# Minibinder design against a glycosyl hydrolase family 98 putative carbohydrate-binding module

The target was a glycosyl hydrolase family 98 putative carbohydrate-binding module domain-containing protein from Anaerocolumna, possibly a single domain of it.

Target sequence: MERTQLLFRTAPGSQALSGGTTTTLTSDFPNGIAVFHYPIIRILFGNRTSSGSSVTFNLIMLQGPELIGRLDSVTLSPGESFTRTYEVPGLALIIDASNNGTSDSYVDAFLYGFGPNKDWNC

Starting binder: MSKFTEEEIRELAPAFLVDADDPRFTSLDDALAQGFKTGRVTFNGKSYTLDEFEELTDAAQELAEEEEAQ

A model of the two together, with the target as the first chain:
């Protein structure tokens, strides 16, 4: 039996992104969000309909302080959302978001883990 | 604290106790997607702003974690 674990989400009330800026959404976790215990992770990125600009989300793999690759890059217009499941994540992940325009945008990001966080079979 | 009924919270809590492909979790994904698109979420016949619905999911997740710890 597997269980959903919320590993990260943006602060309540959305994350505001000024035009032309890039923000590390996971910045409170300087070593990224640890995912190595979860065989499956799932993201949900959203750009709220109230936003003025498209936003590019990057899902980046870390090993210690080293960025070892980009797992995905997704550009969303205001009102769009994206979800995807990944089966072979790295050790830790960070999420950044770039506002591609000049108007403020408002985004949410969720990172879920699924799998044997309570695995009694090993 | 009185913003949501106990029933509202208990109806959503199971979404946080299931697999990624369970309808209860995928219904949560769909609800959030509608909220991004329109600013509002309809879930189990009730309407919320996206902010309200996200707060409800926080409460529901907290309840699920409490029940699992028992």
């Amino acid at each position: 039996m597997e269980r959903t674990q919320l590993l990260f989400r943006t602060a309540p009330g959305s994350q505001a992104l000024s035009g032309g800026t890039t923000t590390t959404l996971t910045s409170d976790f300087p070593n990224g969000i640890a995912v190595f215990h979860y065989p499956i992770i799932r993201i949900l990125f959203g750009n709220r309909t109230s936003s003025g600009s498209s936003v590019t989300f990057n899902l980046i793999m870390l090993q210690g302080p080293e960025l070892i690759g980009r797992l995905d890059s997704v550009t969303l217009s205001p009102g769009e959302s994206f979800t995807r499941t990944y089966e072979v994540p790295g050790l830790a992940l960070i999420i950044d978001a770039s506002n591609n325009g000049t108007s403020d945008s408002y985004v949410d990001a969720f990172l879920y883990g699924f799998g044997p966080n309570k695995d009694w079979n090993c | 604290m009185s913003k949501f009924t106990e029933e509202e919270i208990r109806e959503l809590a199971p979404a946080f106790l299931v697999d990624a492909d369970d309808p209860r979790f995928t219904s949560l994904d769909d609800a959030l997607a509608q909220g991004f698109k329109t600013g509002r979420v309809t879930f189990n016949g009730k309407s919320y702003t996206l902010d309200e619905f996200e707060e409800l999911t926080d409460a529901a997740q907290e309840l699920a974690e409490e029940e699992e710890a028992q």

All structures and binding outcomes below were predicted by computation, and none was measured.

## 1. A15V and A20G

With A15V and A20G, the modelled interface was essentially unchanged, and the starting design remained the incumbent. Binder position 15, in helix 1, only grazed target Thr4 as either alanine or valine. In the following loop, Ala20 had rested against target Phe114, whereas Gly20 made a backbone hydrogen bond to target Arg42, perhaps an even trade.

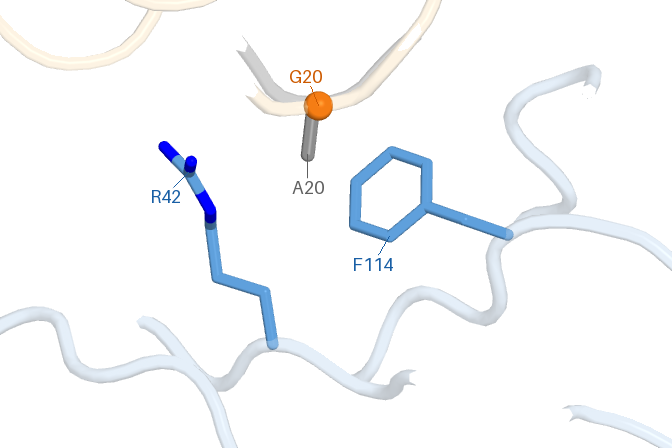
A20G beside target Arg42 and Phe114, with the old side chain in gray, the new one in orange and target residues in blue. Dashes in these pictures mark polar contacts in a single prediction; the discussion ignores those that don't recur across predictions.

## 2. E65D

E65D made no appreciable difference to the modelled interface and was not kept. Neither glutamate nor the shorter aspartate held a lasting contact with the target from this position in binder helix 3.

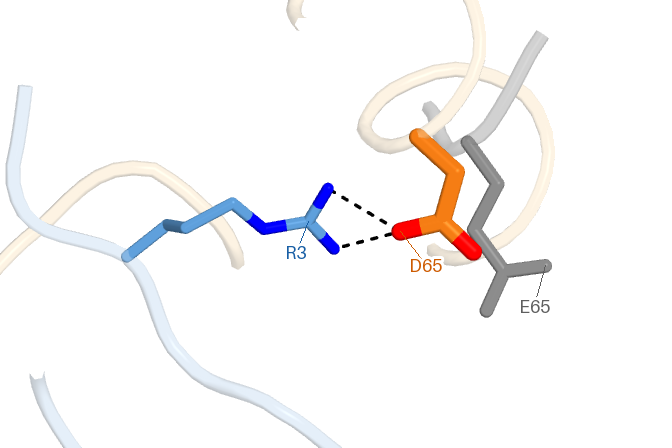
E65D, shown with target Arg3.

## 3. D19Q and F36Y

The modelled interface deteriorated with D19Q and F36Y, and the pair was dropped. The variant could not be placed reliably on the target, so its contacts were unknown.

In the incumbent, loop residue Asp19 lay near the like-charged target Glu2. Phe36, in binder helix 2, nestled among target Leu44, Gly46, Arg48, Ser81 and Asp108, and its backbone hydrogen-bonded to that of Thr49. An added hydroxyl may have fitted poorly in this enclosed site, but neither mutation was tested alone.

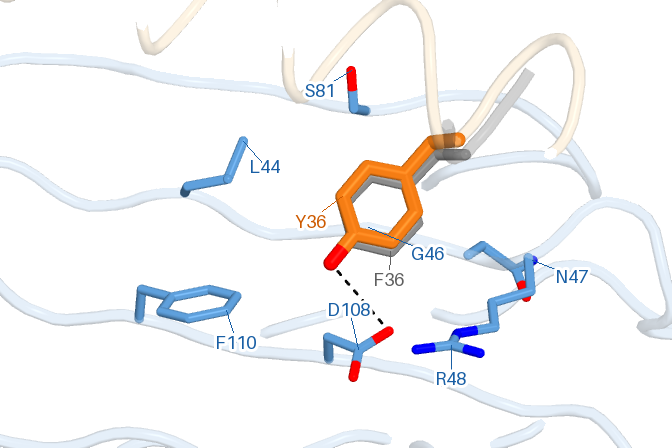
F36Y among target Leu44, Gly46, Arg48, Ser81 and Asp108.

## 4. F25Y and D51T

Pairing F25Y with D51T also made the modelled interface deteriorate, and the incumbent stayed. Again no dependable binding mode emerged. Phe25, in binder helix 2, had lain against target Thr4, Arg42, Tyr112 and Phe114, while Asp51 in helix 3 had formed a salt bridge with target Arg48. Burying a hydroxyl or losing that charge pair could each have been responsible.

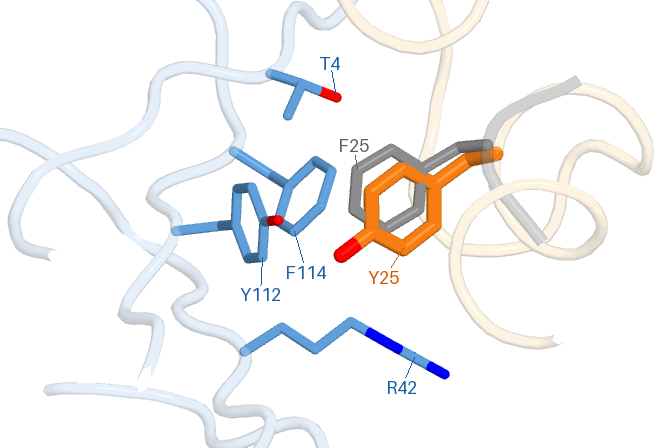
F25Y with target Thr4, Arg42, Tyr112 and Phe114.

## 5. D29M

D29M improved the modelled interface, and this variant became the incumbent. Asp29, in binder helix 2, had formed a salt bridge with target Arg42, whereas Met29 lay against Leu44 and Tyr112 on the target's strands. Covering this hydrophobic surface with a flexible nonpolar side chain was apparently worth more than the charge pair.

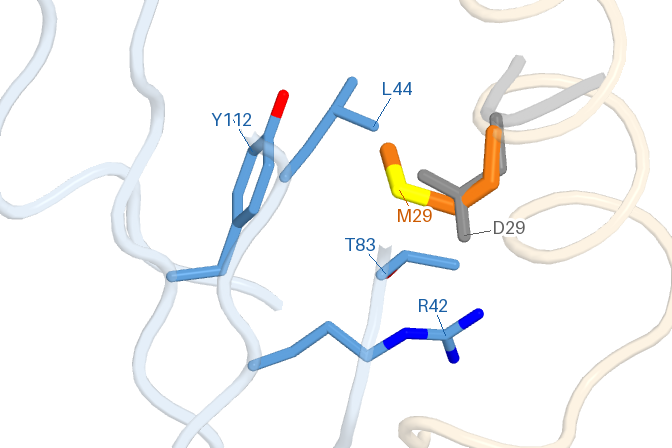
D29M next to target Arg42, Leu44, Thr83 and Tyr112.

## 6. V18G

The modelled interface improved again with V18G, which was carried forward. Val18, in the binder loop, had hydrogen-bonded through its backbone to target Thr4, while Gly18 only brushed target Glu2, Arg3, Thr4 and Phe114. These contacts did not explain the gain. Glycine allows backbone angles that β-branched valine disfavors, so it may have let the loop settle more comfortably.

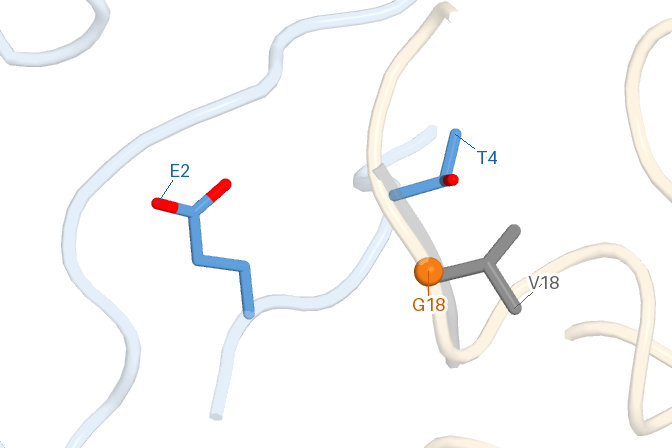
V18G near target Glu2 and Thr4.

## 7. L17D and D51S

L17D with D51S caused a large deterioration in the modelled interface, and both were discarded. Loop position 17 stayed at the fringe, with marginal contact to target Arg3. Ser51 gave up the salt bridge to target Arg48 and merely skimmed target Pro12 and Gly13.

Binder Phe36 also shifted from target Arg48 and Ser81 toward Phe45 and Phe110, losing its backbone bond to Thr49. As in variant 4, this was consistent with Asp51 anchoring that end of the interface, although L17D could have contributed.

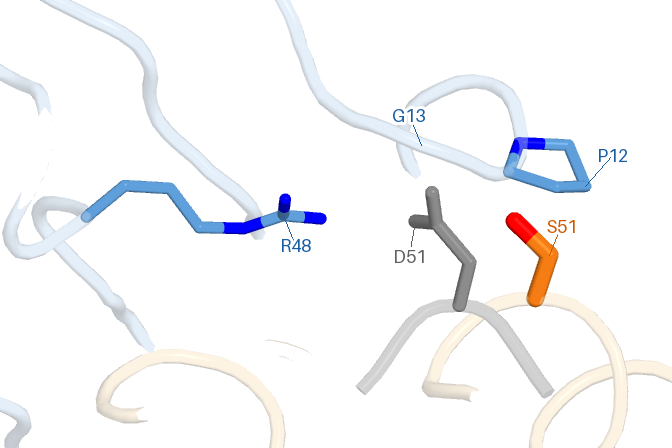
D51S with target Pro12, Gly13 and Arg48.

## 8. A20I and E65D

Together, A20I and E65D improved the modelled interface, giving a new incumbent. Binder Ile20 kept the backbone hydrogen bond to target Arg42 that Ala20 had by then acquired, and exchanged contact with Phe114 for packing against target Ile40, Arg42 and Thr85. Asp65 formed a salt bridge with target Arg3, which Glu65 had scarcely reached. Binder Gly18 also gained a main-chain bond to target Thr4.

E65D alone had been neutral in variant 2, which pointed to the larger hydrophobic side chain at position 20. However, that test used an earlier background and showed no salt bridge, so both mutations may have helped.

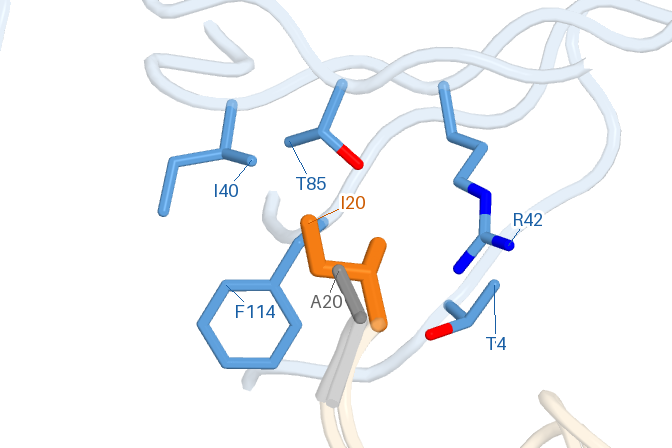
A20I among target Thr4, Ile40, Arg42, Thr85 and Phe114.

## 9. T5S and D58V

After T5S and D58V, the modelled interface stayed about level, and the incumbent was retained. Binder position 5 had no persistent target contact before or after. In helix 3, Val58 still touched target Arg9 but could not form the salt bridge that Asp58 had. Binder Glu55 paired with Arg9 instead, possibly compensating.

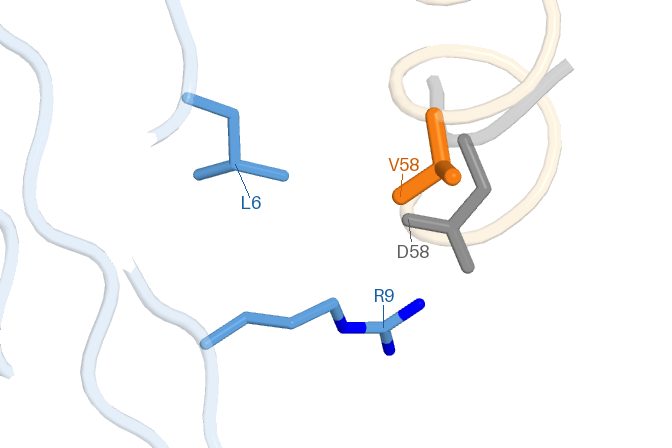
D58V beside target Leu6 and Arg9.

## 10. L12V and G18V

The modelled interface deteriorated sharply with L12V and G18V, so neither was kept. Position 12, in binder helix 1, stayed clear of the target, and Val18 made the same backbone bonds to target Thr4 as Gly18. Its neighbors changed more: binder Phe16 lost its contacts with target Thr4 and Tyr112, and Asp19 left target Phe114.

The result agreed with the preference for glycine in variant 6, though valine's weaker helix propensity at position 12 may also have mattered.

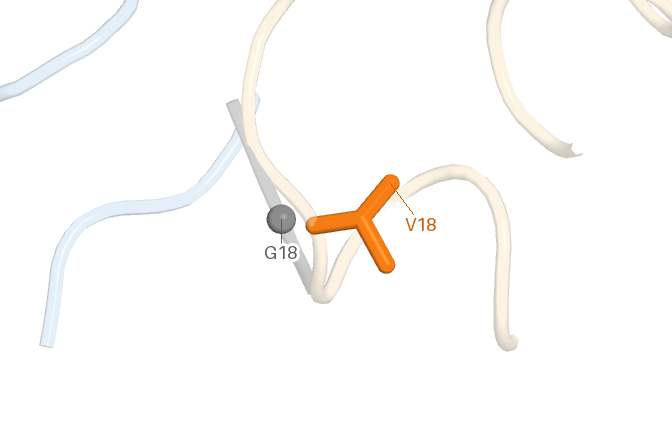
G18V, with no target residue near enough to be drawn.

## 11. D19P and L28M

D19P and L28M brought an improvement in the modelled interface, and the variant took over as incumbent. Binder Asp19 had leaned on target Phe114, whereas Pro19 made a backbone hydrogen bond to target Thr4, as did Ile20 beside it. In helix 2, Met28 reached target Tyr112, where Leu28 had made no regular target contact.

Proline may have stiffened the loop in a useful shape while removing an acid near target Glu2, and methionine extended the nonpolar cover over Tyr112. Their contributions could not be separated.

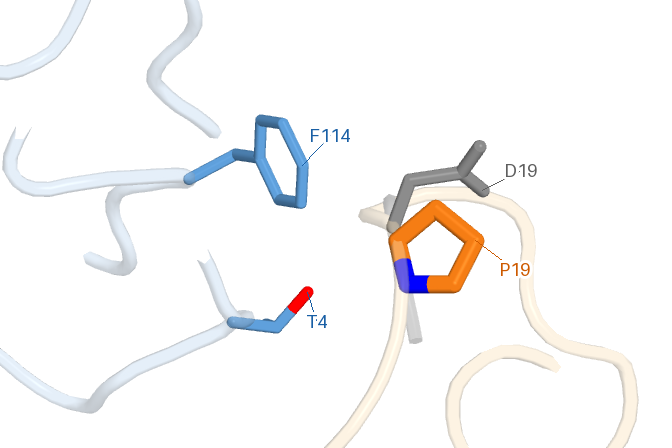
D19P with target Thr4 and Phe114.

## 12. T26E and D58V

With T26E and D58V the modelled interface deteriorated, leaving the incumbent in place. In binder helix 2, Thr26 had not engaged the target, while Glu26 formed a salt bridge with target Arg42. Binder Met29 lost its packing against that arginine, and Ile20 its packing against target Thr4. Val58 again ceded the Arg9 salt bridge to binder Glu55.

Since D58V had been tolerated in variant 9, Glu26 was the likelier cause, though the background differed. As in variant 5, nonpolar packing around target Arg42 seemed more valuable than pairing its charge.

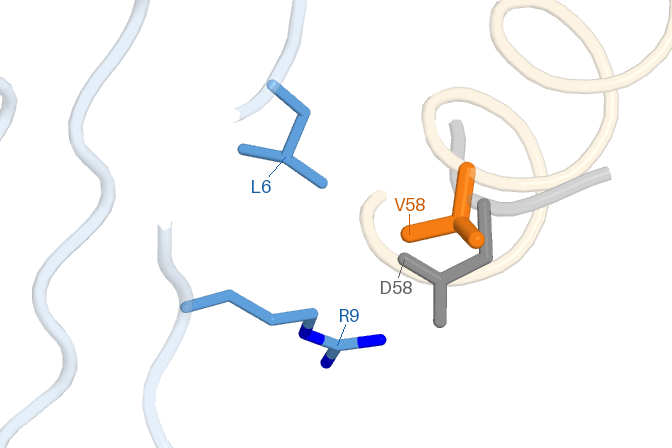
D58V, drawn with target Leu6 and Arg9.

## 13. L17I and G18N

A steep deterioration of the modelled interface followed L17I and G18N, and the variant was set aside. Its position on the target was too uncertain to assign contacts. In the incumbent, Leu17 had only grazed target Arg3, while the Gly18 backbone bonded to target Thr4. A side chain at position 18 may again have disturbed the loop, but β-branching at position 17 could have done so too.

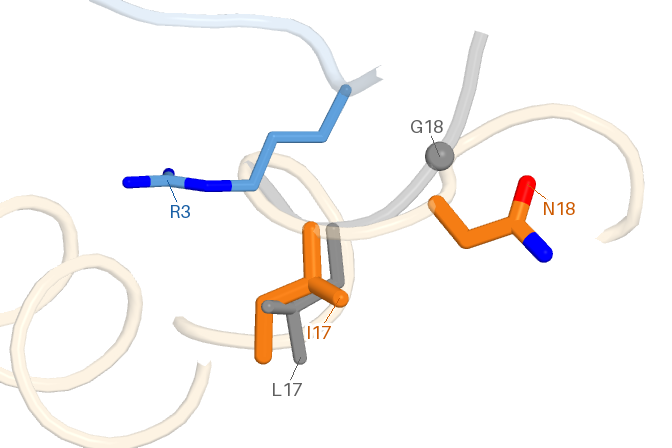
G18N and L17I laid onto the earlier design's pose, with target Arg3.

## 14. K37E and L50Y

K37E and L50Y made the modelled interface deteriorate severely and were not adopted. Lys37, in binder helix 2, had made a backbone hydrogen bond to target Thr49, whereas Glu37 had only glancing contact with Thr49 and Gly79. In helix 3, Tyr50 lay against target Arg48, as Leu50 had.

Farther away, binder Ile20 lost contact with target Ile40, and Phe25 with Arg42. The charge reversal or the bulkier ring may therefore have shifted the whole binder.

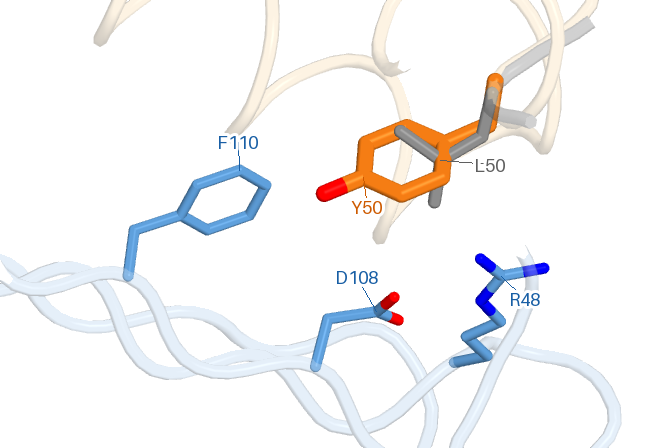
L50Y near target Arg48, Asp108 and Phe110.

## 15. R10E and L32M

The modelled interface held steady with R10E and L32M, and the incumbent stood. Position 10, in binder helix 1, did not engage the target with either charge. In helix 2, Met32 kept the contact that Leu32 had with target Leu44 and added Phe110. Binder Met29 meanwhile lost target Tyr112, perhaps cancelling any benefit.

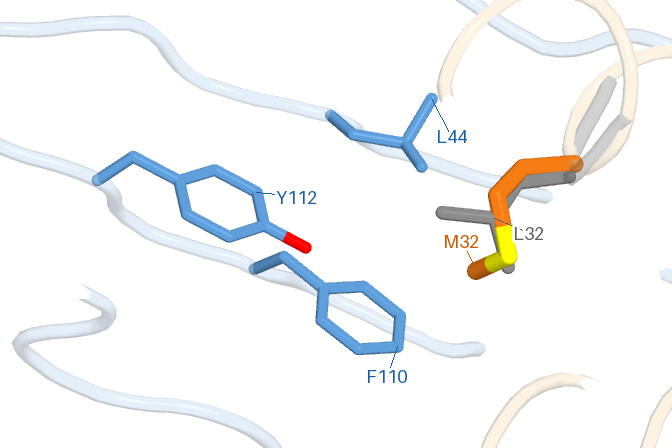
L32M with target Leu44, Phe110 and Tyr112.

## 16. P19M and E54L

On introducing P19M and E54L, the modelled interface deteriorated greatly, and the pair was dropped. Glu54, in binder helix 3, had formed salt bridges with target Arg9 and Arg48, despite lying near the acidic Asp108. Leu54 kept only the contact with target Phe110. Binder Met19 rested against target Glu2, and both it and Ile20 lacked the earlier backbone bonds to Thr4. Either the lost charge pairing or the altered loop could have explained the result.

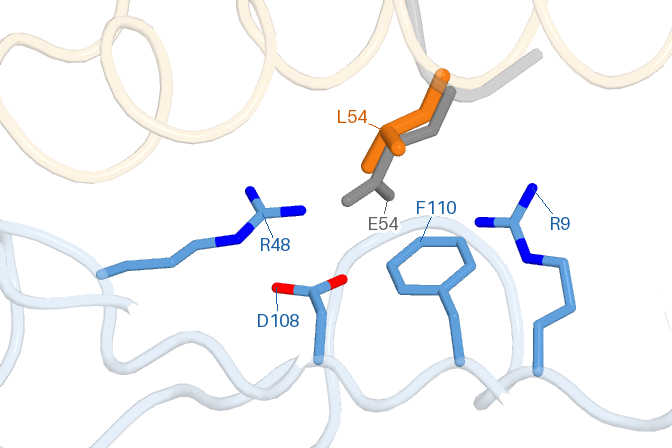
E54L among target Arg9, Arg48, Asp108 and Phe110.

## Final design

The best design was variant 11, carrying V18G, D19P, A20I, L28M, D29M and E65D. Its modelled interface was confidently predicted and much improved over the start.

Final binder: MSKFTEEEIRELAPAFLGPIDDPRFTSMMDALAQGFKTGRVTFNGKSYTLDEFEELTDAAQELADEEEAQ

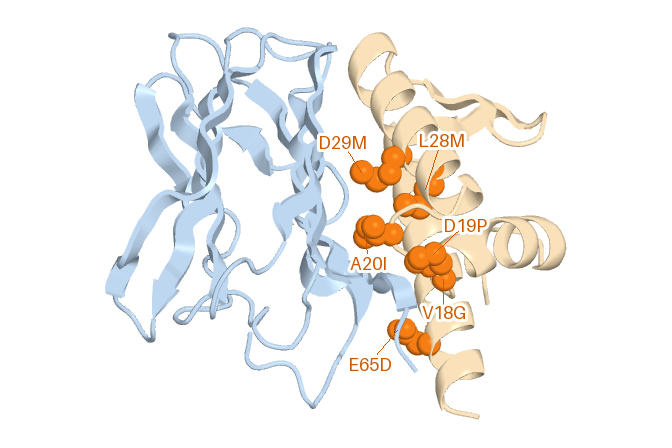
The whole final complex, with the target in pale blue, the binder in pale orange and side chains that differ from the start as orange spheres.

## What the target wanted from a binder

The predictions favored nonpolar cover over the target's strand face at Ile40, Arg42, Leu44 and Tyr112, supplied by binder Phe16, Ile20, Phe25, Met28, Met29 and Leu32. Position 29 did better with methionine than aspartate, and position 32 accepted leucine or methionine. Binder Phe36 filled the site beside target Leu44, Gly46 and Arg48, with its backbone and that of Lys37 bonding to Thr49.

Along target Thr4, the models preferred backbone hydrogen bonds from a Gly18-Pro19-Ile20 loop, with the clearest evidence for the glycine. On binder helix 3 they favored acids: Asp51 and Glu54 facing target Arg48, and Glu54 also reaching Arg9. Asp58, paired with target Arg9, appeared more replaceable, and the value of Asp65 at target Arg3 was uncertain.

The predictions argued against a side chain at binder position 18 and against trading the packing around target Arg42 for a salt bridge. Removing the acid at 51 or 54, placing tyrosine at 25, 36 or 50, and reversing the charge at 37 also looked best avoided, although each was tested only alongside another mutation.